# A nanobody against 4a-hydroxytetrahydrobiopterin dehydratase

The starting design is a nanobody with no confidently placed position on its target, 4a-hydroxytetrahydrobiopterin dehydratase from Pseudomonadota. Nothing here is measured experimentally: structures and binding effects alike are computed predictions.

Target sequence: MPDDNNPIPHWQRQDLPPMLSRRFEFETYSETRRFLDGVAELAEAAQHYPNLSFGKTYVSVTLDADGKKVGPDLVALAQQIDSLVAGTP

Starting nanobody: EVQLVESGGGVVQPGGSLRLSCVASRIDFDLILAAWYRQTPGNQRDWLATIRLSGRTKYADSVKGRFTVSRDNAKNTVYLQMNSLRPEDTALYYCRDLFGGYWGQGTLVTVSS

Co-folded model of the target and the binder:
């Protein structure tokens, strides 16, 4: 379902409390670990640490806006996290 | 619902060494990104080092070359090896799970002659 103005169409947005969330699925634990390591790098760079719930083949990521509205910085972080999987054909 | 428990703090002379440990309370819980911080009275907590699940590390300039962070994933434990300790290293040392947001209770390190 296209969303012409949504740069993060796979993320669920919630305004009360304000947050973004997305579940990522992988074929192997090796892929899951690689993703988690990438998220760690992005989180350190952004100084914003997602909440993670994960198993061997999935990661559920939640970006808490810390009581504020979901803003451009949080959307940018979500886009960067999406890029961790977009380059994997 | 995960607790982090630091240990290994104590009193040591300048130039000495200590090894701190941080154990997560559940063995089925992975520390994806763990960090060590320290705090002196009247100051905010200072970041010292970070270690990823992969073992990749980063260090604050103030401790680079003297402190080494490592991990044993089978024991769900992160370590901070502190060498060449100085009086200014006296602080309460904290382990943190950066993704879960959990802090330990801290372990006191005192460097004094």
């Amino acid at each position: 379902m296209p969303d012409d103005n949504n740069p993060i169409p796979h993320w669920q947005r919630q305004d009360l409390p304000p947050m973004l969330s997305r579940r990522f699925e992988f074929e192997t634990y090796s892929e899951t670990r690689r993703f988690l390591d990438g998220v760690a790098e992005l989180a350190e760079a952004a100084q914003h640490y997602p909440n993670l719930s994960f198993g061997k083949t999935y990661v559920s990521v939640t970006l808490d806006a810390d009581g504020k509205k979901v803003g451009p910085d949080l959307v940018a972080l979500a886009q960067q996290i999406d890029s961790l999987v977009a380059g994997t054909p | 619902e995960v607790q982090l428990v630091e240990s290994g703090g104590g009193v040591v002379q300048p130039g000495g060494s200590l090894r701190l440990s941080c154990v997560a309370s559940r063995i089925d819980f992975d520390l994806i990104l763990a960090a060590w911080y320290r705090q002196t009275p009247g100051n905010q907590r200072d970041w010292l080092a970070t270690i990823r699940l992969s073992g990749r590390t980063k260090y604050a300039d103030s401790v680079k070359g003297r402190f080494t962070v490592s991990r044993d994933n089978a024991k769900n434990t992160v370590y901070l090896q502190m060498n060449s300790l100085r009086p200014e290293d006296t602080a309460l040392y904290y382990c943190r799970d950066l993704f879960g947001g959990y802090w330990g209770q801290g372990t006191l390190v005192t460097v004094s002659s």

Residues are numbered sequentially along each chain, without an antibody numbering scheme. Each candidate edits the nanobody and is compared with the reference, the best design so far.

## The CDR3 and CDR2 loops

What does F99P do in CDR3, where the binder's Phe99 has no dependable contacts?

Prediction: The edit is expected to reduce affinity. Placement stays uncertain, so the contacts offer no explanation.

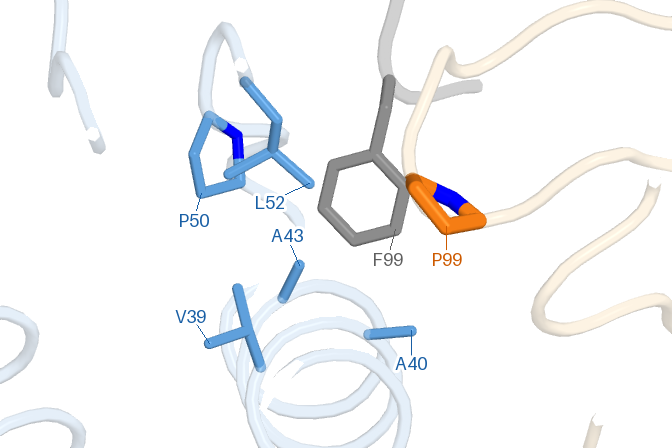
F99P near target Val39, Ala40 and Leu52, with the old side chain gray, the new one orange and target residues blue. Only one of the repeated predictions is pictured each time, with dashes for its possible hydrogen bonds; only those that persist from model to model count as bonds in the text.

What if the same phenylalanine becomes a small polar residue, with F99N?

Prediction: This candidate is a poorer predicted binder, and Asn99 finds no reliable partner.

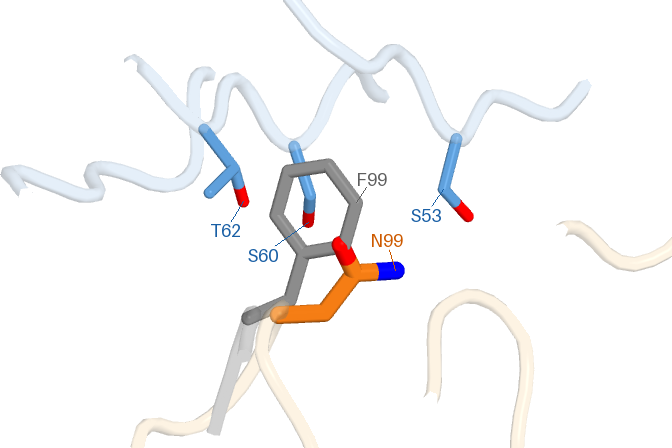
F99N near target Ser53, Ser60 and Thr62, with the old binder overlaid on the new pose.

In CDR2, Thr50 also has no established contacts. How does T50D, which adds a negative charge, fare?

Prediction: The change is predicted to be damaging. Without a trustworthy pose, we cannot say whether charge is the cause.

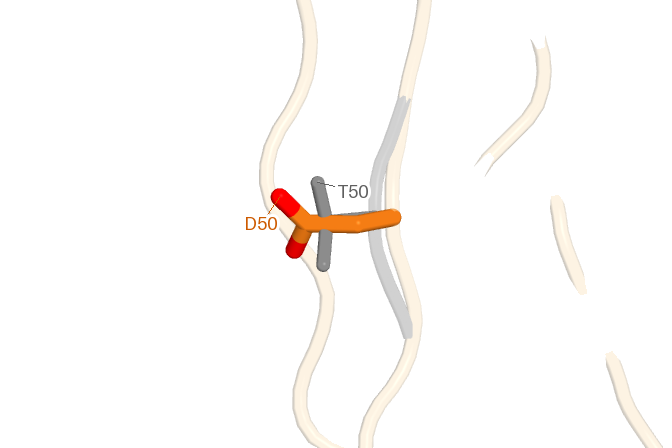
T50D, with the old binder overlaid on the new pose and no target residue close enough to draw.

Back at Phe99, what comes of adding a hydroxyl to the ring with F99Y?

Prediction: It is predicted to diminish binding, and the nanobody remains unsettled.

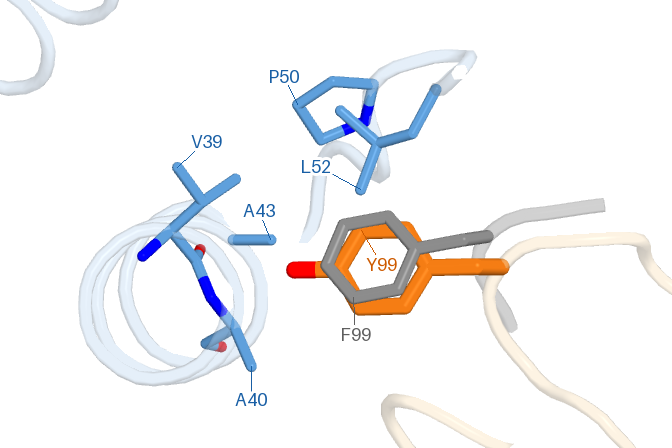
F99Y near target Val39, Ala40, Pro50 and Leu52.

The binder's Leu53, in CDR2, has no defined partner either. What about a long, positive side chain, through L53R?

Prediction: Affinity is expected to fall. No convincing interface emerges to show why.

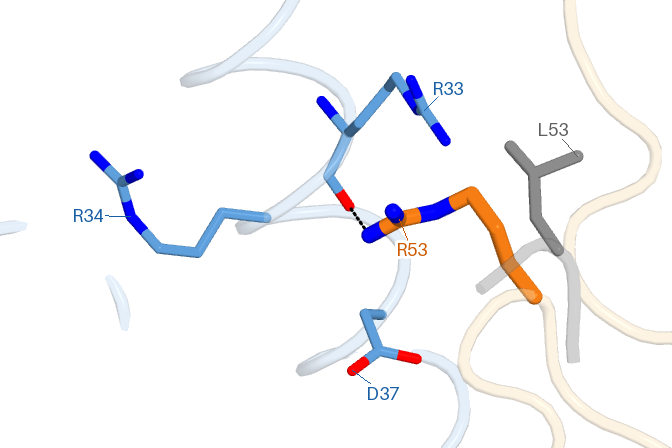
L53R near target Arg33, Arg34 and Asp37.

How does F99I, exchanging the unplaced ring for a branched aliphatic group, compare?

Prediction: This too is a poorer predicted binder, with its position still in doubt.

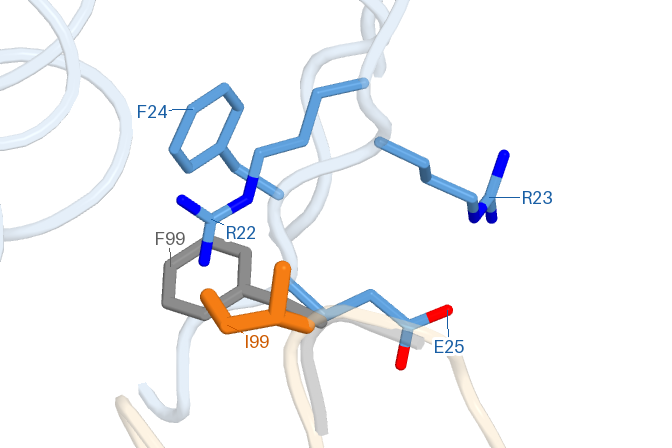
F99I near target Arg22, Arg23, Phe24 and Glu25, with the old binder overlaid on the new pose.

And F99V, a smaller branched replacement for that ring?

Prediction: Valine is predicted to be damaging, again without interpretable contacts. The starting design remains the reference.

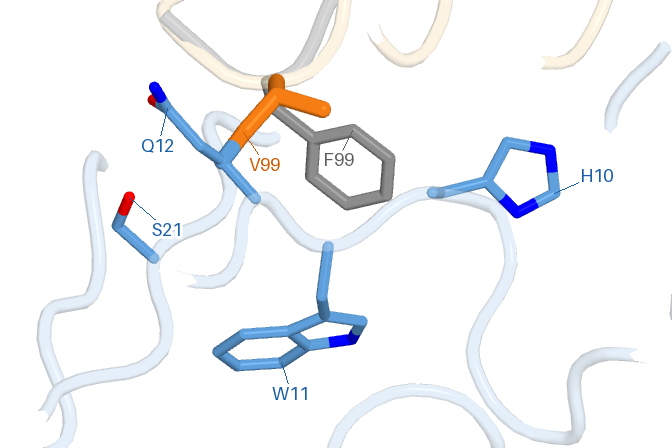
F99V near target His10, Trp11, Gln12 and Ser21, with the old binder overlaid on the new pose.

## Position 52 in CDR2

The binder's Arg52 has no contacts we can rely on. What happens when R52L removes its charge?

Prediction: The edit is predicted to be tolerated, with little change either way. The pose stays uncertain, and the edit is not kept.

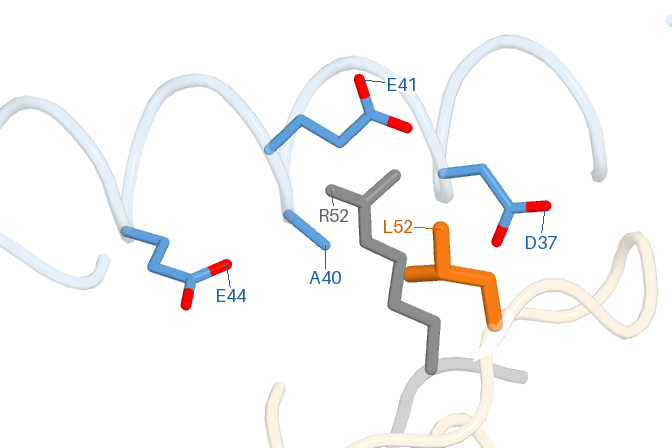
R52L near target Asp37, Ala40, Glu41 and Glu44.

What if that arginine becomes aromatic instead, with R52Y?

Prediction: Tyrosine is expected to enhance affinity, and this candidate becomes the reference. The nanobody now has a credible pose, with Tyr52 lying against Asp37, Ala40 and Glu41 of a target helix and hydrogen bonding to Glu44. Alanine's small side chain probably leaves room for a flat ring, whose hydroxyl can then reach the carboxylate. Arginine's apparent charge match with this acidic patch gives no such pose.

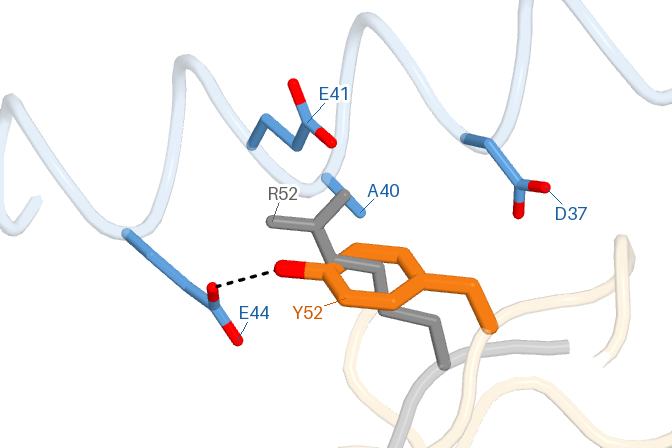
R52Y near target Asp37, Ala40, Glu41 and Glu44.

## The loops along the target helix

In CDR1, the binder's Leu33 rests on target Ala40. What follows from enlarging it with L33F?

Prediction: The edit is predicted to diminish binding sharply. The pose becomes unreliable again, perhaps because a second ring cannot fit beside Tyr52 over Ala40.

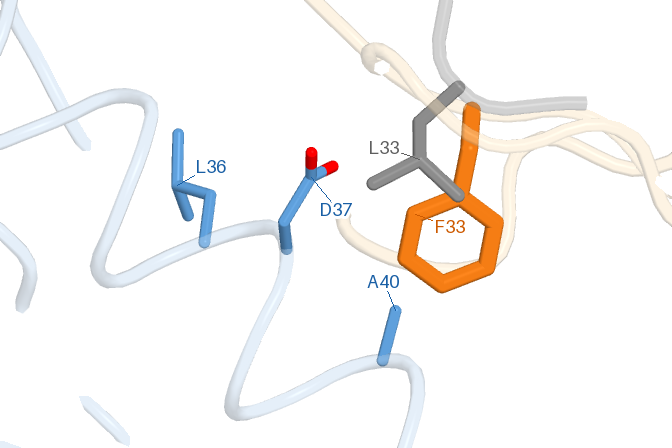
L33F near target Leu36, Asp37 and Ala40.

What about shrinking that same contact with Ala40, through L33V?

Prediction: This is a better predicted binder and the new reference. Val33 still touches Ala40. The binder's Thr50 now meets target Glu44 and its Leu98 meets Ala40, while its Phe99 loses touch with target Leu36. Together with the phenylalanine result, this suggests that a compact residue lets the neighboring loops settle against the helix.

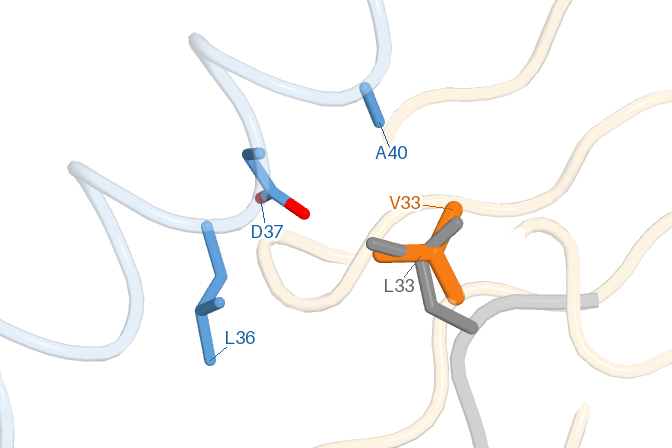
L33V near target Leu36, Asp37 and Ala40.

The binder's Ser54 hydrogen bonds through its backbone to target Asp37. What does the extra methyl group of S54T do?

Prediction: It is expected to reduce affinity greatly. Thr54 keeps the backbone bond and adds a side-chain hydrogen bond and packing with Asp37. In CDR1, however, Asp30 loses its backbone bond to target Arg33, and Leu31 leaves target Leu36. The added bulk may shift the nanobody, so that a local gain costs contacts elsewhere.

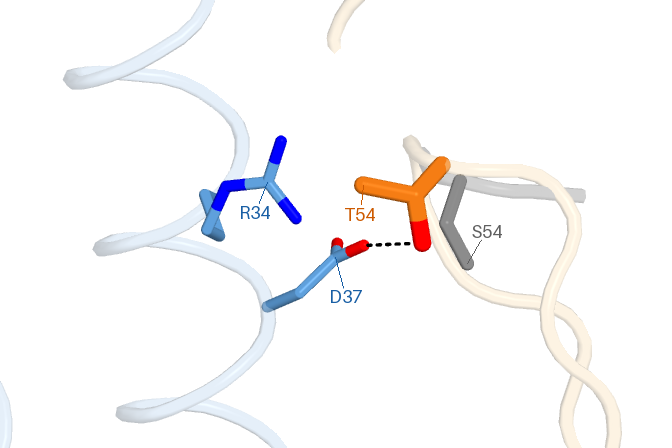
S54T near target Arg34 and Asp37.

The binder's Phe99 now sits against target Val39, Ala40, Pro50 and Leu52. How does F99L fare in this setting?

Prediction: Leucine is predicted to be advantageous and is carried into the reference. It keeps Ala40 and Leu52, gives up Val39 and Pro50, and reaches Leu36. The binder's Arg96 gains contact with target Tyr49, while its Leu98 leaves Ala40. Leucine's shape may suit this hydrophobic patch between helix and strand better than a rigid ring does. The earlier replacements here, including isoleucine and valine, belong to a design without a settled pose, so they are not a direct comparison.

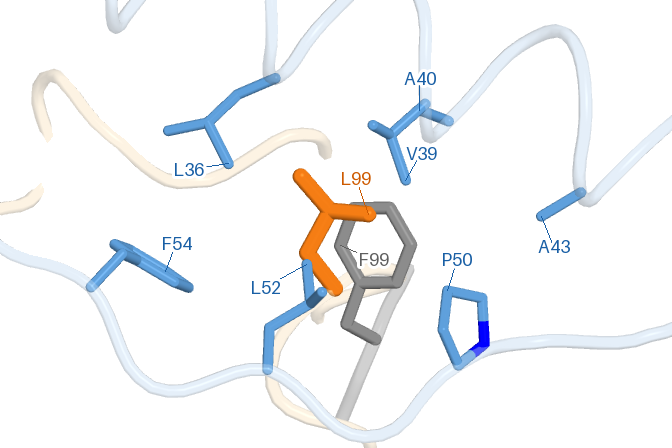
F99L near target Leu36, Val39, Ala40, Pro50 and Leu52.

The binder's Leu53 lies against target Arg33, Leu36 and Asp37, and its backbone hydrogen bonds to Arg33 and Asp37. What is the effect of L53S?

Prediction: The change is predicted to be severely damaging. Ser53 keeps the backbone bond to Asp37 and adds one from its hydroxyl, but the packing and the bond to Arg33 disappear. New contacts from the binder's Leu31 to target Arg33, and from its Val33 to Asp37, do not compensate. Leucine's nonpolar bulk probably helps seat CDR2 on the helix.

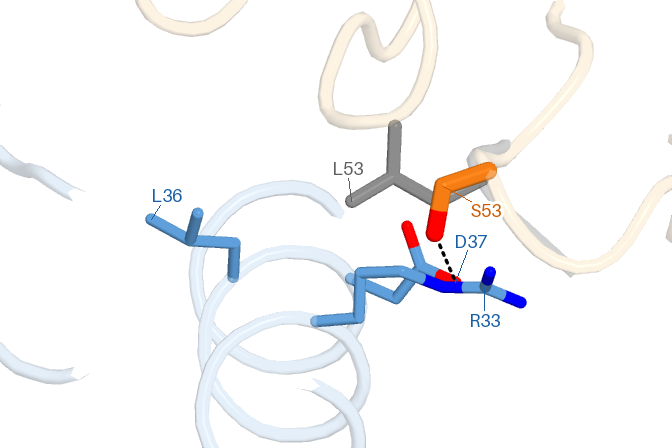
L53S near target Arg33, Leu36 and Asp37.

## The CDR1 edge and the CDR2 contact with the helix

The binder's Asp30 makes a backbone hydrogen bond to target Arg33. Does lengthening it with D30E matter?

Prediction: Binding is expected to stay about the same, so the reference stands. Glu30 keeps that bond, plausibly because a backbone contact depends little on side-chain length. A salt bridge appears between binder Lys58 and target Glu41, with no clear benefit.

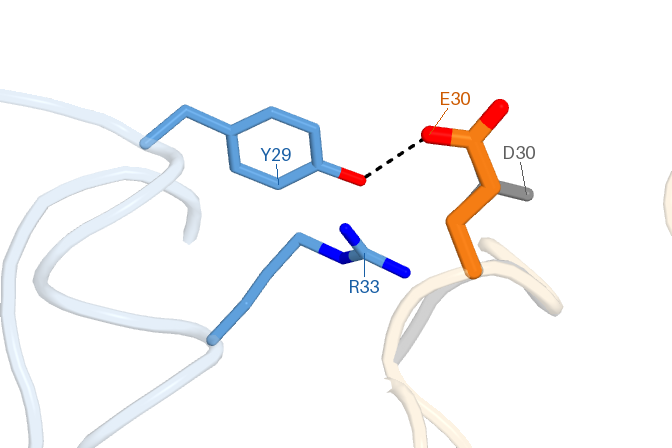
D30E near target Tyr29 and Arg33.

The binder's Tyr52 covers target Asp37, Ala40 and Glu41 and bonds to Glu44. What happens with Y52T, which puts a hydroxyl on a short side chain?

Prediction: This is a far poorer predicted binder, with no dependable pose. Threonine presumably can neither cover the helix nor reach Glu44.

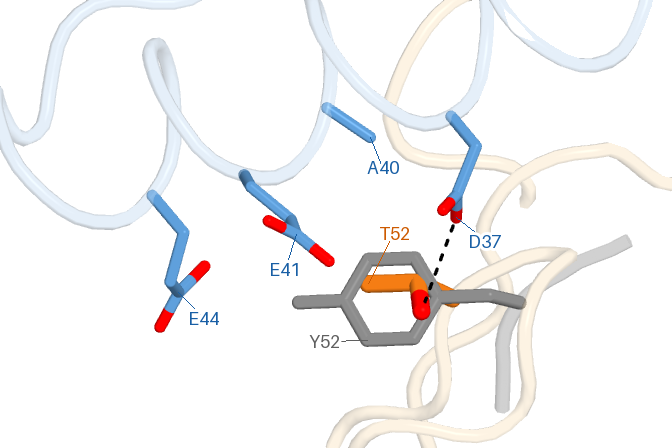
Y52T near target Asp37, Ala40, Glu41 and Glu44.

The binder's Leu31 nestles against target Tyr29 and Phe54. What does L31Y bring to these aromatic neighbors?

Prediction: It is predicted to be tolerated without a clear gain, and Leu31 stays. Tyr31 keeps both neighbors, also touches target Leu36 and Gly55, and hydrogen bonds to the backbone of Gly55 and Lys56. Binder Asp30 gains a bond to target Tyr29, and the salt bridge from binder Lys58 to Glu41 appears again. The contacts do not explain why these additions leave the outcome level.

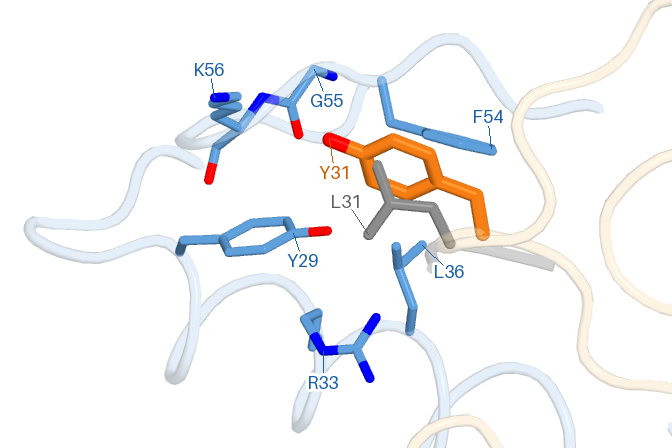
L31Y near target Tyr29, Leu36, Phe54, Gly55 and Lys56.

What if Y52G removes the side chain that spans the target helix from Asp37 to Glu44?

Prediction: Affinity is expected to drop steeply, and the nanobody loses its defined placement. Arginine, leucine, threonine and glycine at this position all leave the pose uncertain, suggesting that tyrosine's ring and hydroxyl provide an anchor, though their separate roles are untested.

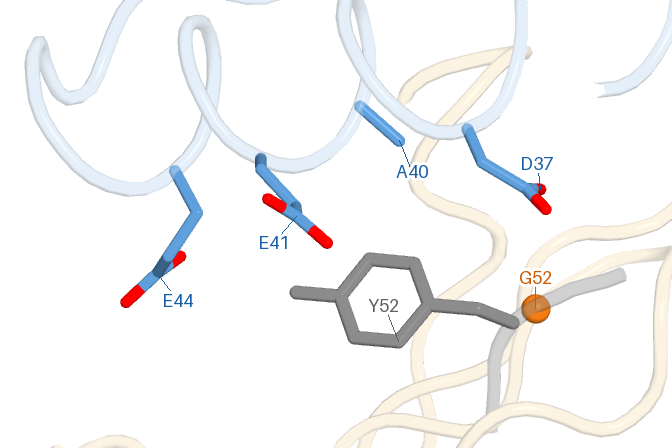
Y52G near target Asp37, Ala40, Glu41 and Glu44.

## The whole interface

The best design overall carries R52Y, L33V and F99L. It is a far better predicted binder than the start, although confidence in its modelled interface is only moderate.

Final nanobody: EVQLVESGGGVVQPGGSLRLSCVASRIDFDLIVAAWYRQTPGNQRDWLATIYLSGRTKYADSVKGRFTVSRDNAKNTVYLQMNSLRPEDTALYYCRDLLGGYWGQGTLVTVSS

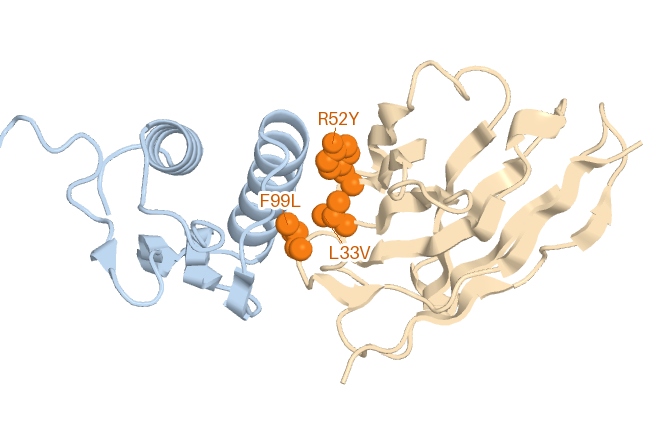
The final complex, with the target pale blue, the binder pale orange and the side chains changed from the start as orange spheres.

What does this target want from a binder? The predictions favor close packing along its helix from Arg33 to Glu44, with hydrogen bonds to the acidic side chains. In CDR2, that means tyrosine at 52, nonpolar leucine at 53 and small serine at 54, the last two bonding to Asp37 through their backbones. The binder's Thr50 also hydrogen bonds to target Glu44, and its Arg56 forms a salt bridge with Glu41.

In CDR1, the predictions favor compact valine at 33 against target Ala40, while position 30 accepts either acidic residue and position 31 accepts leucine or tyrosine. In CDR3, they favor leucine at 99 against target Leu36, Ala40 and Leu52, with the binder's Arg96 and Leu98 resting on target Tyr49.

They disfavor extra bulk at binder positions 33 and 54 and small side chains at 52 and 53. An added hydrogen bond is not expected to pay when it costs the surrounding fit.